The target is an ASCH domain-containing protein from Hymenobacter.

Target sequence: MILGFDPAFAAPIQAGTKIHTIRRGYRWQAGQLISFCLNADQATGQTFHPDNTVSSIQHLRILHGQHLFIDERPILGAELEQLAQHDGFPNSEALLNWFHYHYGPLFEGQLIHWTPARY

Its site is a patch of strands and adjoining loops, met by two helices of a 71-residue minibinder.

Starting binder: MTKAEIYAAMKELEARSYLPAYEEYDRLMRPLRRKGRRGEGPTGAERAEYARIQRKFAAFFRELDELLAQL

Computed backbone of the complex, before any changes:
Amino acid sequence: MILGFDPAFAAPIQAGTKIHTIRRGYRWQAGQLISFCLNADQATGQTFHPDNTVSSIQHLRILHGQHLFIDERPILGAELEQLAQHDGFPNSEALLNWFHYHYGPLFEGQLIHWTPARY
Amino acid sequence: MTKAEIYAAMKELEARSYLPAYEEYDRLMRPLRRKGRRGEGPTGAERAEYARIQRKFAAFFRELDELLAQL
Repeated sequence: MILGFDPAFAAPIQAGTKIHTIRRGYRWQAGQLISFCLNADQATGQTFHPDNTVSSIQHLRILHGQHLFIDERPILGAELEQLAQHDGFPNSEALLNWFHYHYGPLFEGQLIHWTPARY
Repeated sequence: MTKAEIYAAMKELEARSYLPAYEEYDRLMRPLRRKGRRGEGPTGAERAEYARIQRKFAAFFRELDELLAQL
């Protein structure tokens, strides 16, 4: 399975500071192989990090770029800041604004882990 | 209320309030986005419908904040 990333996320992934990714939909499951790719939508797409395995999945919703839920639990305060930083954003506002801009008032998807961390 | 009961109430509130408003929003915005790509802006009626839907979202967030305050 290929995960495509913007180039800005390659260094945080390589450094181990980005430890999960958020994807729309429900197509991922634990045990799947991960290939980390830049420009995966182009013929010249290339890997930039050793392959890994999906360790776990959490279901995630973001409402109005304001409230983030893992399953039915709201993620708030310092925990939300940590989640945003572990996803490669500088802070929660940056993460929430990015998803609101790209998906509008409702995002539903998966938090894809390749470390033991969970929320 | 327990944490589990508060979480269930938020899920129920989302289903009865947020999701219906989102469906109205989506129905309004699909044609508006197509018009916008052609450089065409919304009509007065479309702006009024947008404002009405935004008031539904605001009502939802007021109730959600009341539940969050109980955590």

Binder helix 1 runs from the target's E72, R73 and P74, past R61, L63 and H64, to P105 and L106. Helix 2 lies against the target's L63, H64, H67 and P74. All structures and outcomes here come from computational prediction and assessment of the interface, not from measurement. Each variant is compared with the reference, the best design so far, beginning with the starting binder. Changes always refer to binder residues.

## Variant 1: Y18I + Y22V

Y18I + Y22V is predicted to weaken binding greatly. In the reference, binder Y18 rests against the target's L63, H64 and L106 and hydrogen-bonds to H64 and the P105 backbone, while binder Y22 covers target P105 and L106. The variant has no reliable pose, perhaps because short, branched side chains supply neither the rings' reach nor their hydroxyls.

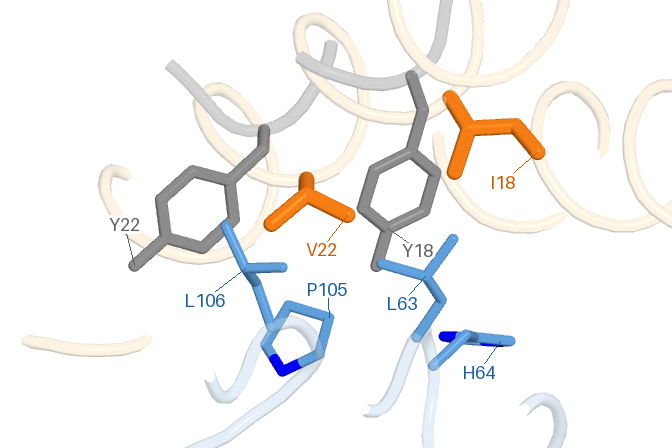
Y18I + Y22V beside target L63, H64, P105 and L106, with old side chains in gray, new ones in orange and target residues in blue. Throughout, dashed lines are the polar contacts of just the one model drawn; the text goes by what most predictions agree on, which may be fewer bonds.

## Variant 2: Y18Q + L19I + Y22V + Y25L

Y18Q + L19I + Y22V + Y25L ranks far lower. It removes all the tyrosines around target P105 and alters binder L19, which only grazes target L106. No dependable complex emerges. Aromatic faces pack well against proline, so their loss is a plausible cause.

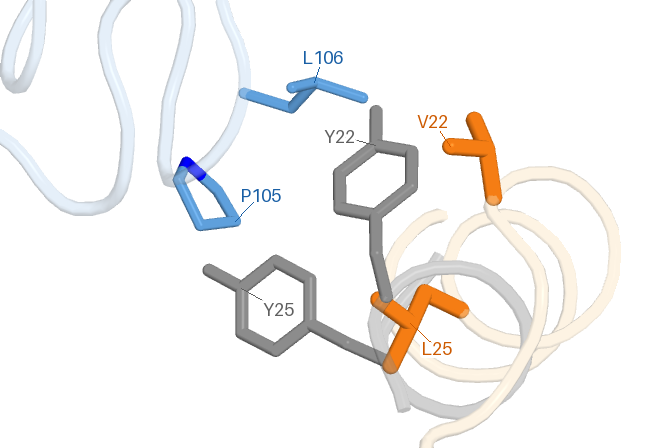
Y22V + Y25L, overlaid on the reference pose, near target P105 and L106.

## Variant 3: F61Y

F61Y alone is predicted to be strongly deleterious. Binder F61 sits against target H64 and H67, and adding just a hydroxyl leaves the binder's placement uncertain. There may be no room for that group, or no hydrogen-bond partner to offset its burial.

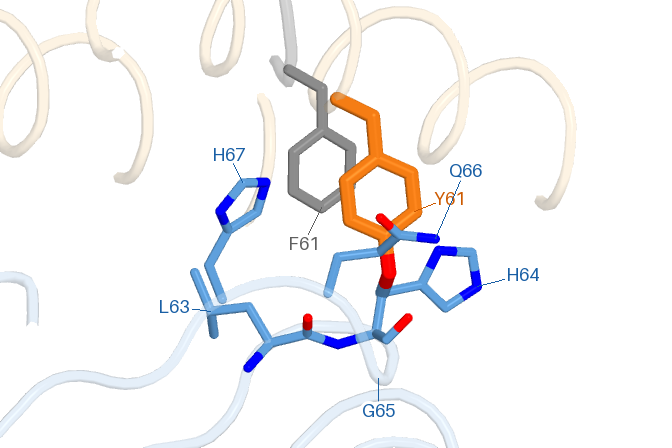
F61Y beside the target stretch from L63 to H67.

## Variant 4: E14D + F61L

E14D + F61L ranks lower than the reference. Binder E14 forms a salt bridge with target R61 and leans on L63; aspartate keeps the charge with less reach. Leucine replaces the ring facing target H64 and H67. With the new pose unresolved, the drop cannot be assigned to either change.

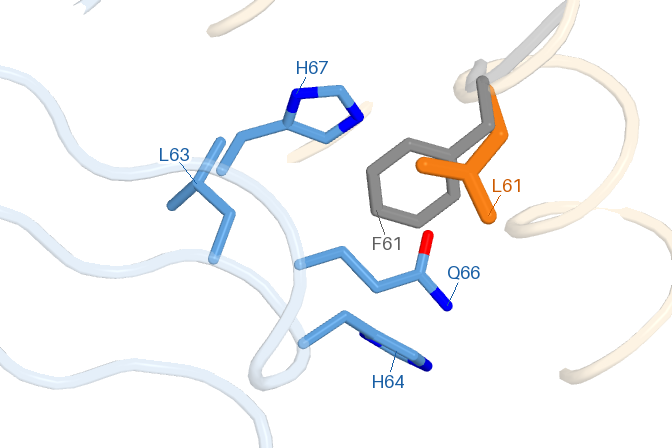
F61L, overlaid on the reference pose, near target L63, H64, Q66 and H67.

## Variant 5: Y18F + Y22H + F60M + L68R

With Y18F + Y22H + F60M + L68R, predicted binding is much weaker. Phenylalanine cannot make the hydroxyl hydrogen bonds of binder Y18, histidine offers target P105 a smaller ring, methionine replaces the ring on target L63, and arginine brings charge where leucine meets target P74. Any of these could contribute, and the new contacts are uncertain.

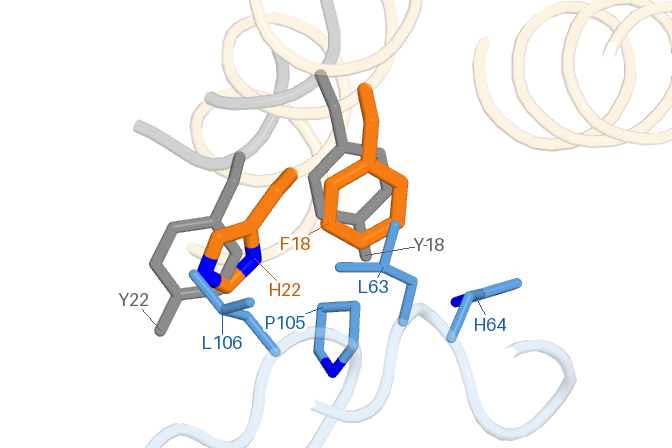
Y18F + Y22H with target L63, H64, P105 and L106.

## Variant 6: E14S + F60Y + F61K + L64A

E14S + F60Y + F61K + L64A ranks far below the reference. Binder F60, F61 and L64 form a nonpolar face against target L63, H64 and H67. The variant, which finds no convincing pose, makes that face smaller and more polar and also removes the acid paired with target R61. Poorer packing is one likely factor.

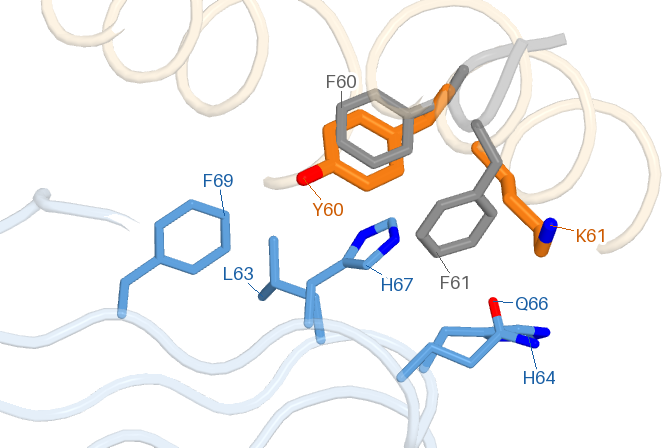
F60Y + F61K near target L63, H64, Q66, H67 and F69.

## Variant 7: K11A + E14K + F57N + L64N

K11A + E14K + F57N + L64N is predicted to weaken binding sharply. The reference's salt bridges to target E72 and R61 can no longer form, and the new lysine may repel R61. Asparagines also replace hydrophobic side chains lying on target H64 and H67. The binder cannot be placed reliably, and these effects cannot be separated.

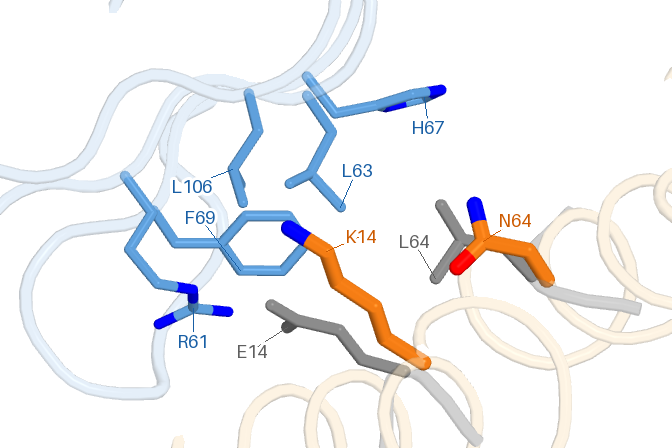
E14K + L64N, overlaid on the reference pose, with target R61, L63, H67 and F69.

## Variant 8: E14D + Y25R + F57L + L68V

A much lower rank follows from E14D + Y25R + F57L + L68V. The side chains facing target R61, H64 and P74 all shrink, and a flexible cation replaces the ring on target P105. Packing may loosen along the whole site, though there is no trustworthy pose to confirm it.

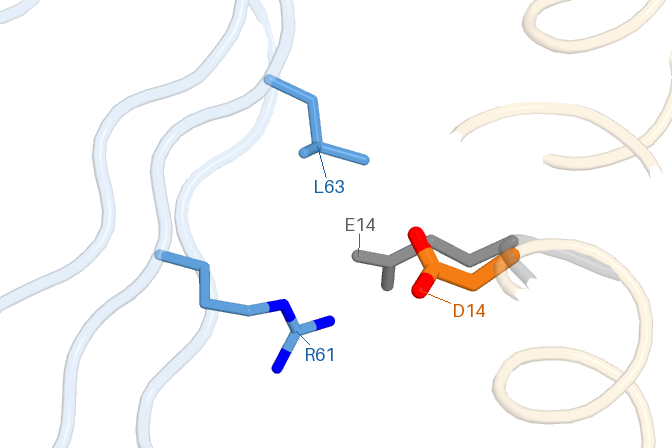
E14D, overlaid on the reference pose, beside target R61 and L63.

## Variant 9: E14D + Q70L

E14D + Q70L is predicted to be highly deleterious, and its bound arrangement is unclear. Binder Q70 has no lasting target contact in the reference, so suspicion falls on the shortened acid opposite target R61 and L63. Aspartate also suits helices less well than glutamate. An indirect effect of Q70L remains possible.

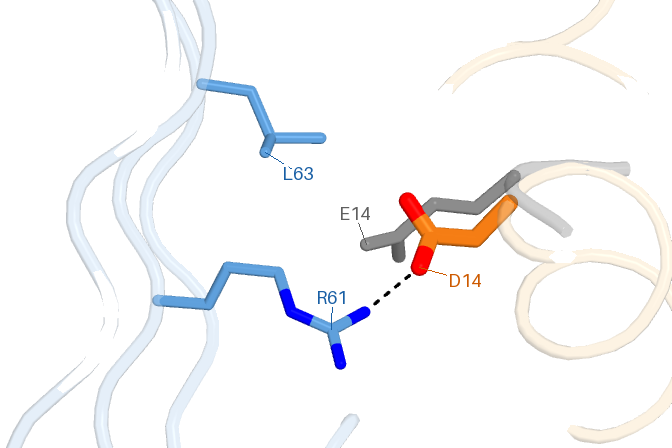
E14D with target R61 and L63.

## Variant 10: E14N + T43S + F61E + D65N

E14N + T43S + F61E + D65N ranks much lower and yields no well-defined complex. In the reference, binder T43 is in a loop without stable target contact, and binder D65 only brushes target H67. The likelier causes are asparagine opposite target R61 and a carboxylate replacing the nonpolar ring on target H64 and H67.

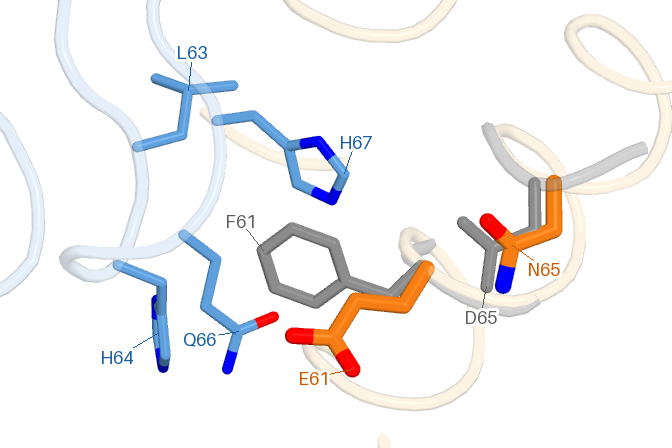
F61E + D65N, overlaid on the reference pose, near target L63, H64, Q66 and H67.

## Variant 11: Y7V + Y18M + L19W + L64Y

Y7V + Y18M + L19W + L64Y is predicted to weaken binding severely. It removes the ring lying on target R73 and P74 and the hydrogen-bonding group of binder Y18, while adding bulk near target L106 and H67. Both gaps and crowding are conceivable, but the pose is too uncertain to tell. The starting binder is still the reference.

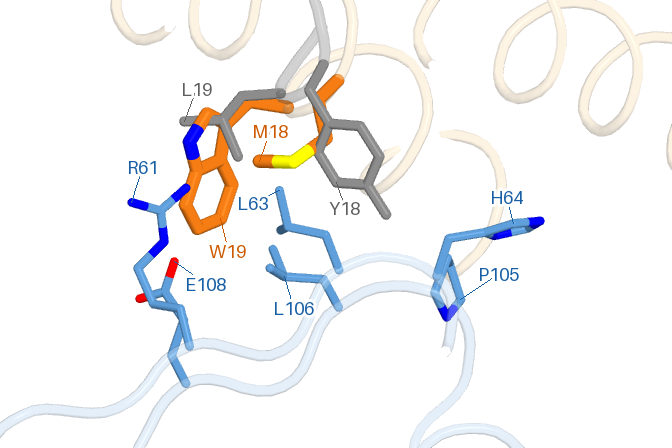
Y18M + L19W among target R61, L63, H64, P105 and L106.

## Variant 12: K11R

K11R is predicted to strengthen binding, and this variant becomes the reference. Like the lysine, binder R11 lies against target E72 and forms a salt bridge with it, so the contacts alone do not explain the gain. Arginine's broad guanidinium group may pair with the carboxylate in a better geometry.

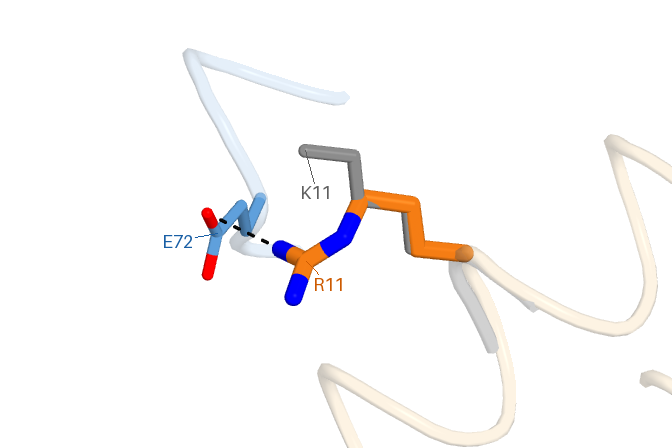
K11R beside target E72.

## Variant 13: F57L

F57L ranks far lower than the new reference. Binder F57 presses against target H64, and with leucine there the prediction settles on no clear pose. Since this is the only change, hydrophobic character alone appears insufficient: the histidine probably needs the reach or flat face of a ring at this position.

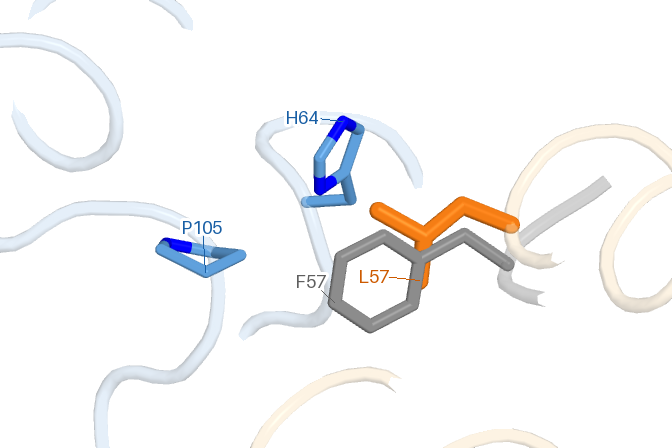
F57L near target H64 and P105.

## Variant 14: F61L + D65E

F61L + D65E is predicted to be strongly beneficial, and both changes join K11R in the reference. Binder L61 keeps the contact with target H64 but trades H67 for Q66. Binder E65 skims target Q66 as well as H67, and binder E14 gains packing against target R61.

A smaller nonpolar residue and a longer, helix-friendly acid may seat helix 2 better. F61L also appears in the lower-ranked variant 4, so its companions seem to matter, and neither change earns sole credit.

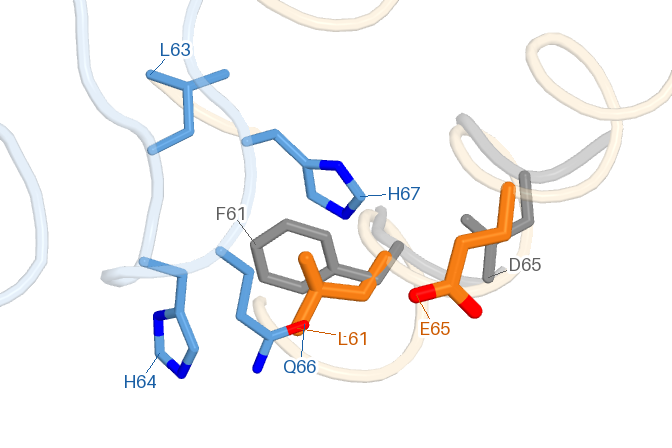
F61L + D65E with target L63, H64, Q66 and H67.

## Variant 15: E14T + E23D + P31R + F60A

E14T + E23D + P31R + F60A ranks higher, and all four changes are carried forward. Binder T14 still touches target R61 but gives up the salt bridge and the L63 contact. Binder A60 no longer reaches target L63, and binder Y18 loses target L106. In return, binder E65 and L68 settle against target H67, with E65 hydrogen-bonding to it.

Smaller side chains may let helix 2 shift toward that histidine. Binder D23 and R31 make no consistent target contact, although replacing proline could steady helix 1. Which change drives the gain is unknown.

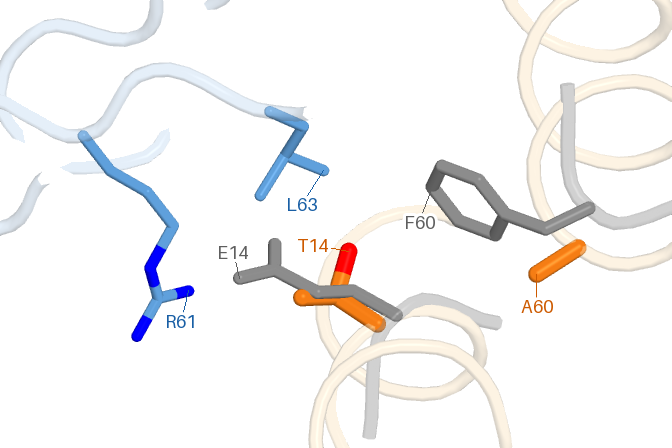
E14T + F60A beside target R61 and L63.

## Variant 16: Y7R + Y18Q + Q54N + F57T

Predicted binding weakens greatly with Y7R + Y18Q + Q54N + F57T, so the reference stands. There, binder Y18 and F57 both contact target H64 and P105, with Y18 hydrogen-bonding to each. Binder Y7 covers target R73 and P74, while binder Q54 scarcely reaches target H64. Losing three aromatic rings probably explains why no credible pose remains.

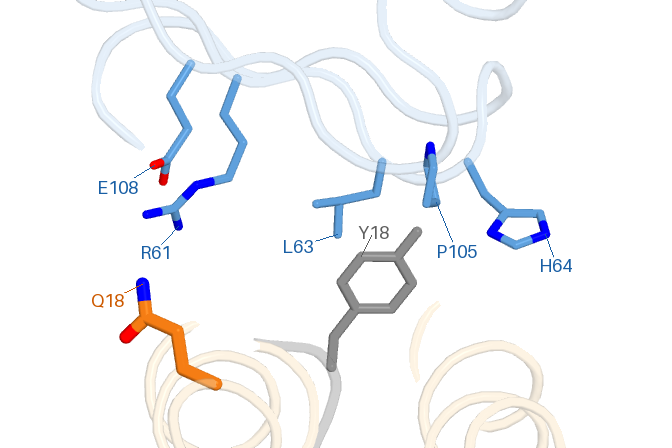
Y18Q, overlaid on the reference pose, near target R61, L63, H64 and P105.

## Final design

The best design is variant 15, which carries K11R + E14T + E23D + P31R + F60A + F61L + D65E. It ranks far higher than the start, and its interface is predicted with confidence.

Final sequence: MTKAEIYAAMRELTARSYLPAYDEYDRLMRRLRRKGRRGEGPTGAERAEYARIQRKFAAALRELEELLAQL

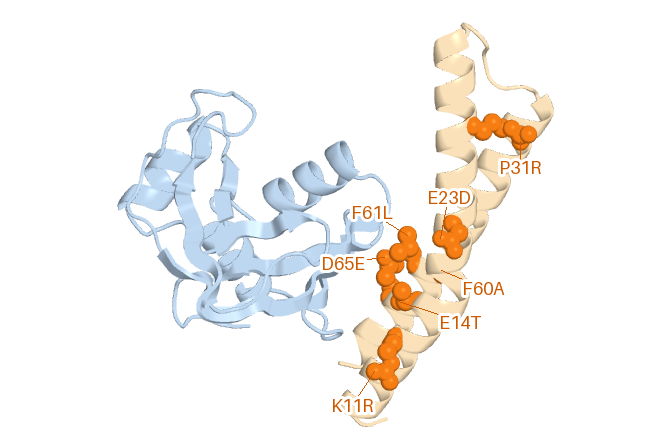
The final complex, with the target in pale blue, the binder in pale orange and side chains that differ from the start as orange spheres.

## What the target wants

The predictions favor aromatic rings around target H64 and P105: a hydrogen-bonding tyrosine at binder position 18, phenylalanine at 57, and tyrosines at 22 and 25. Of these, only F57 is tested alone. At the other end, they favor binder R11 over lysine against target E72, with binder Y7 and M10 retained over target P74.

On helix 2, the preferred binder face has L61 on target H64, and L64, L68 and a hydrogen-bonding E65 around target H67. The salt bridge to target R61 and the ring at binder position 60 are dispensable, at least in the final combination.

The predictions argue against leucine at binder position 57 and tyrosine at 61. On the less direct evidence of combined changes, they also disfavor charge at 61, aspartate at 14, and replacing the interface tyrosines of helix 1.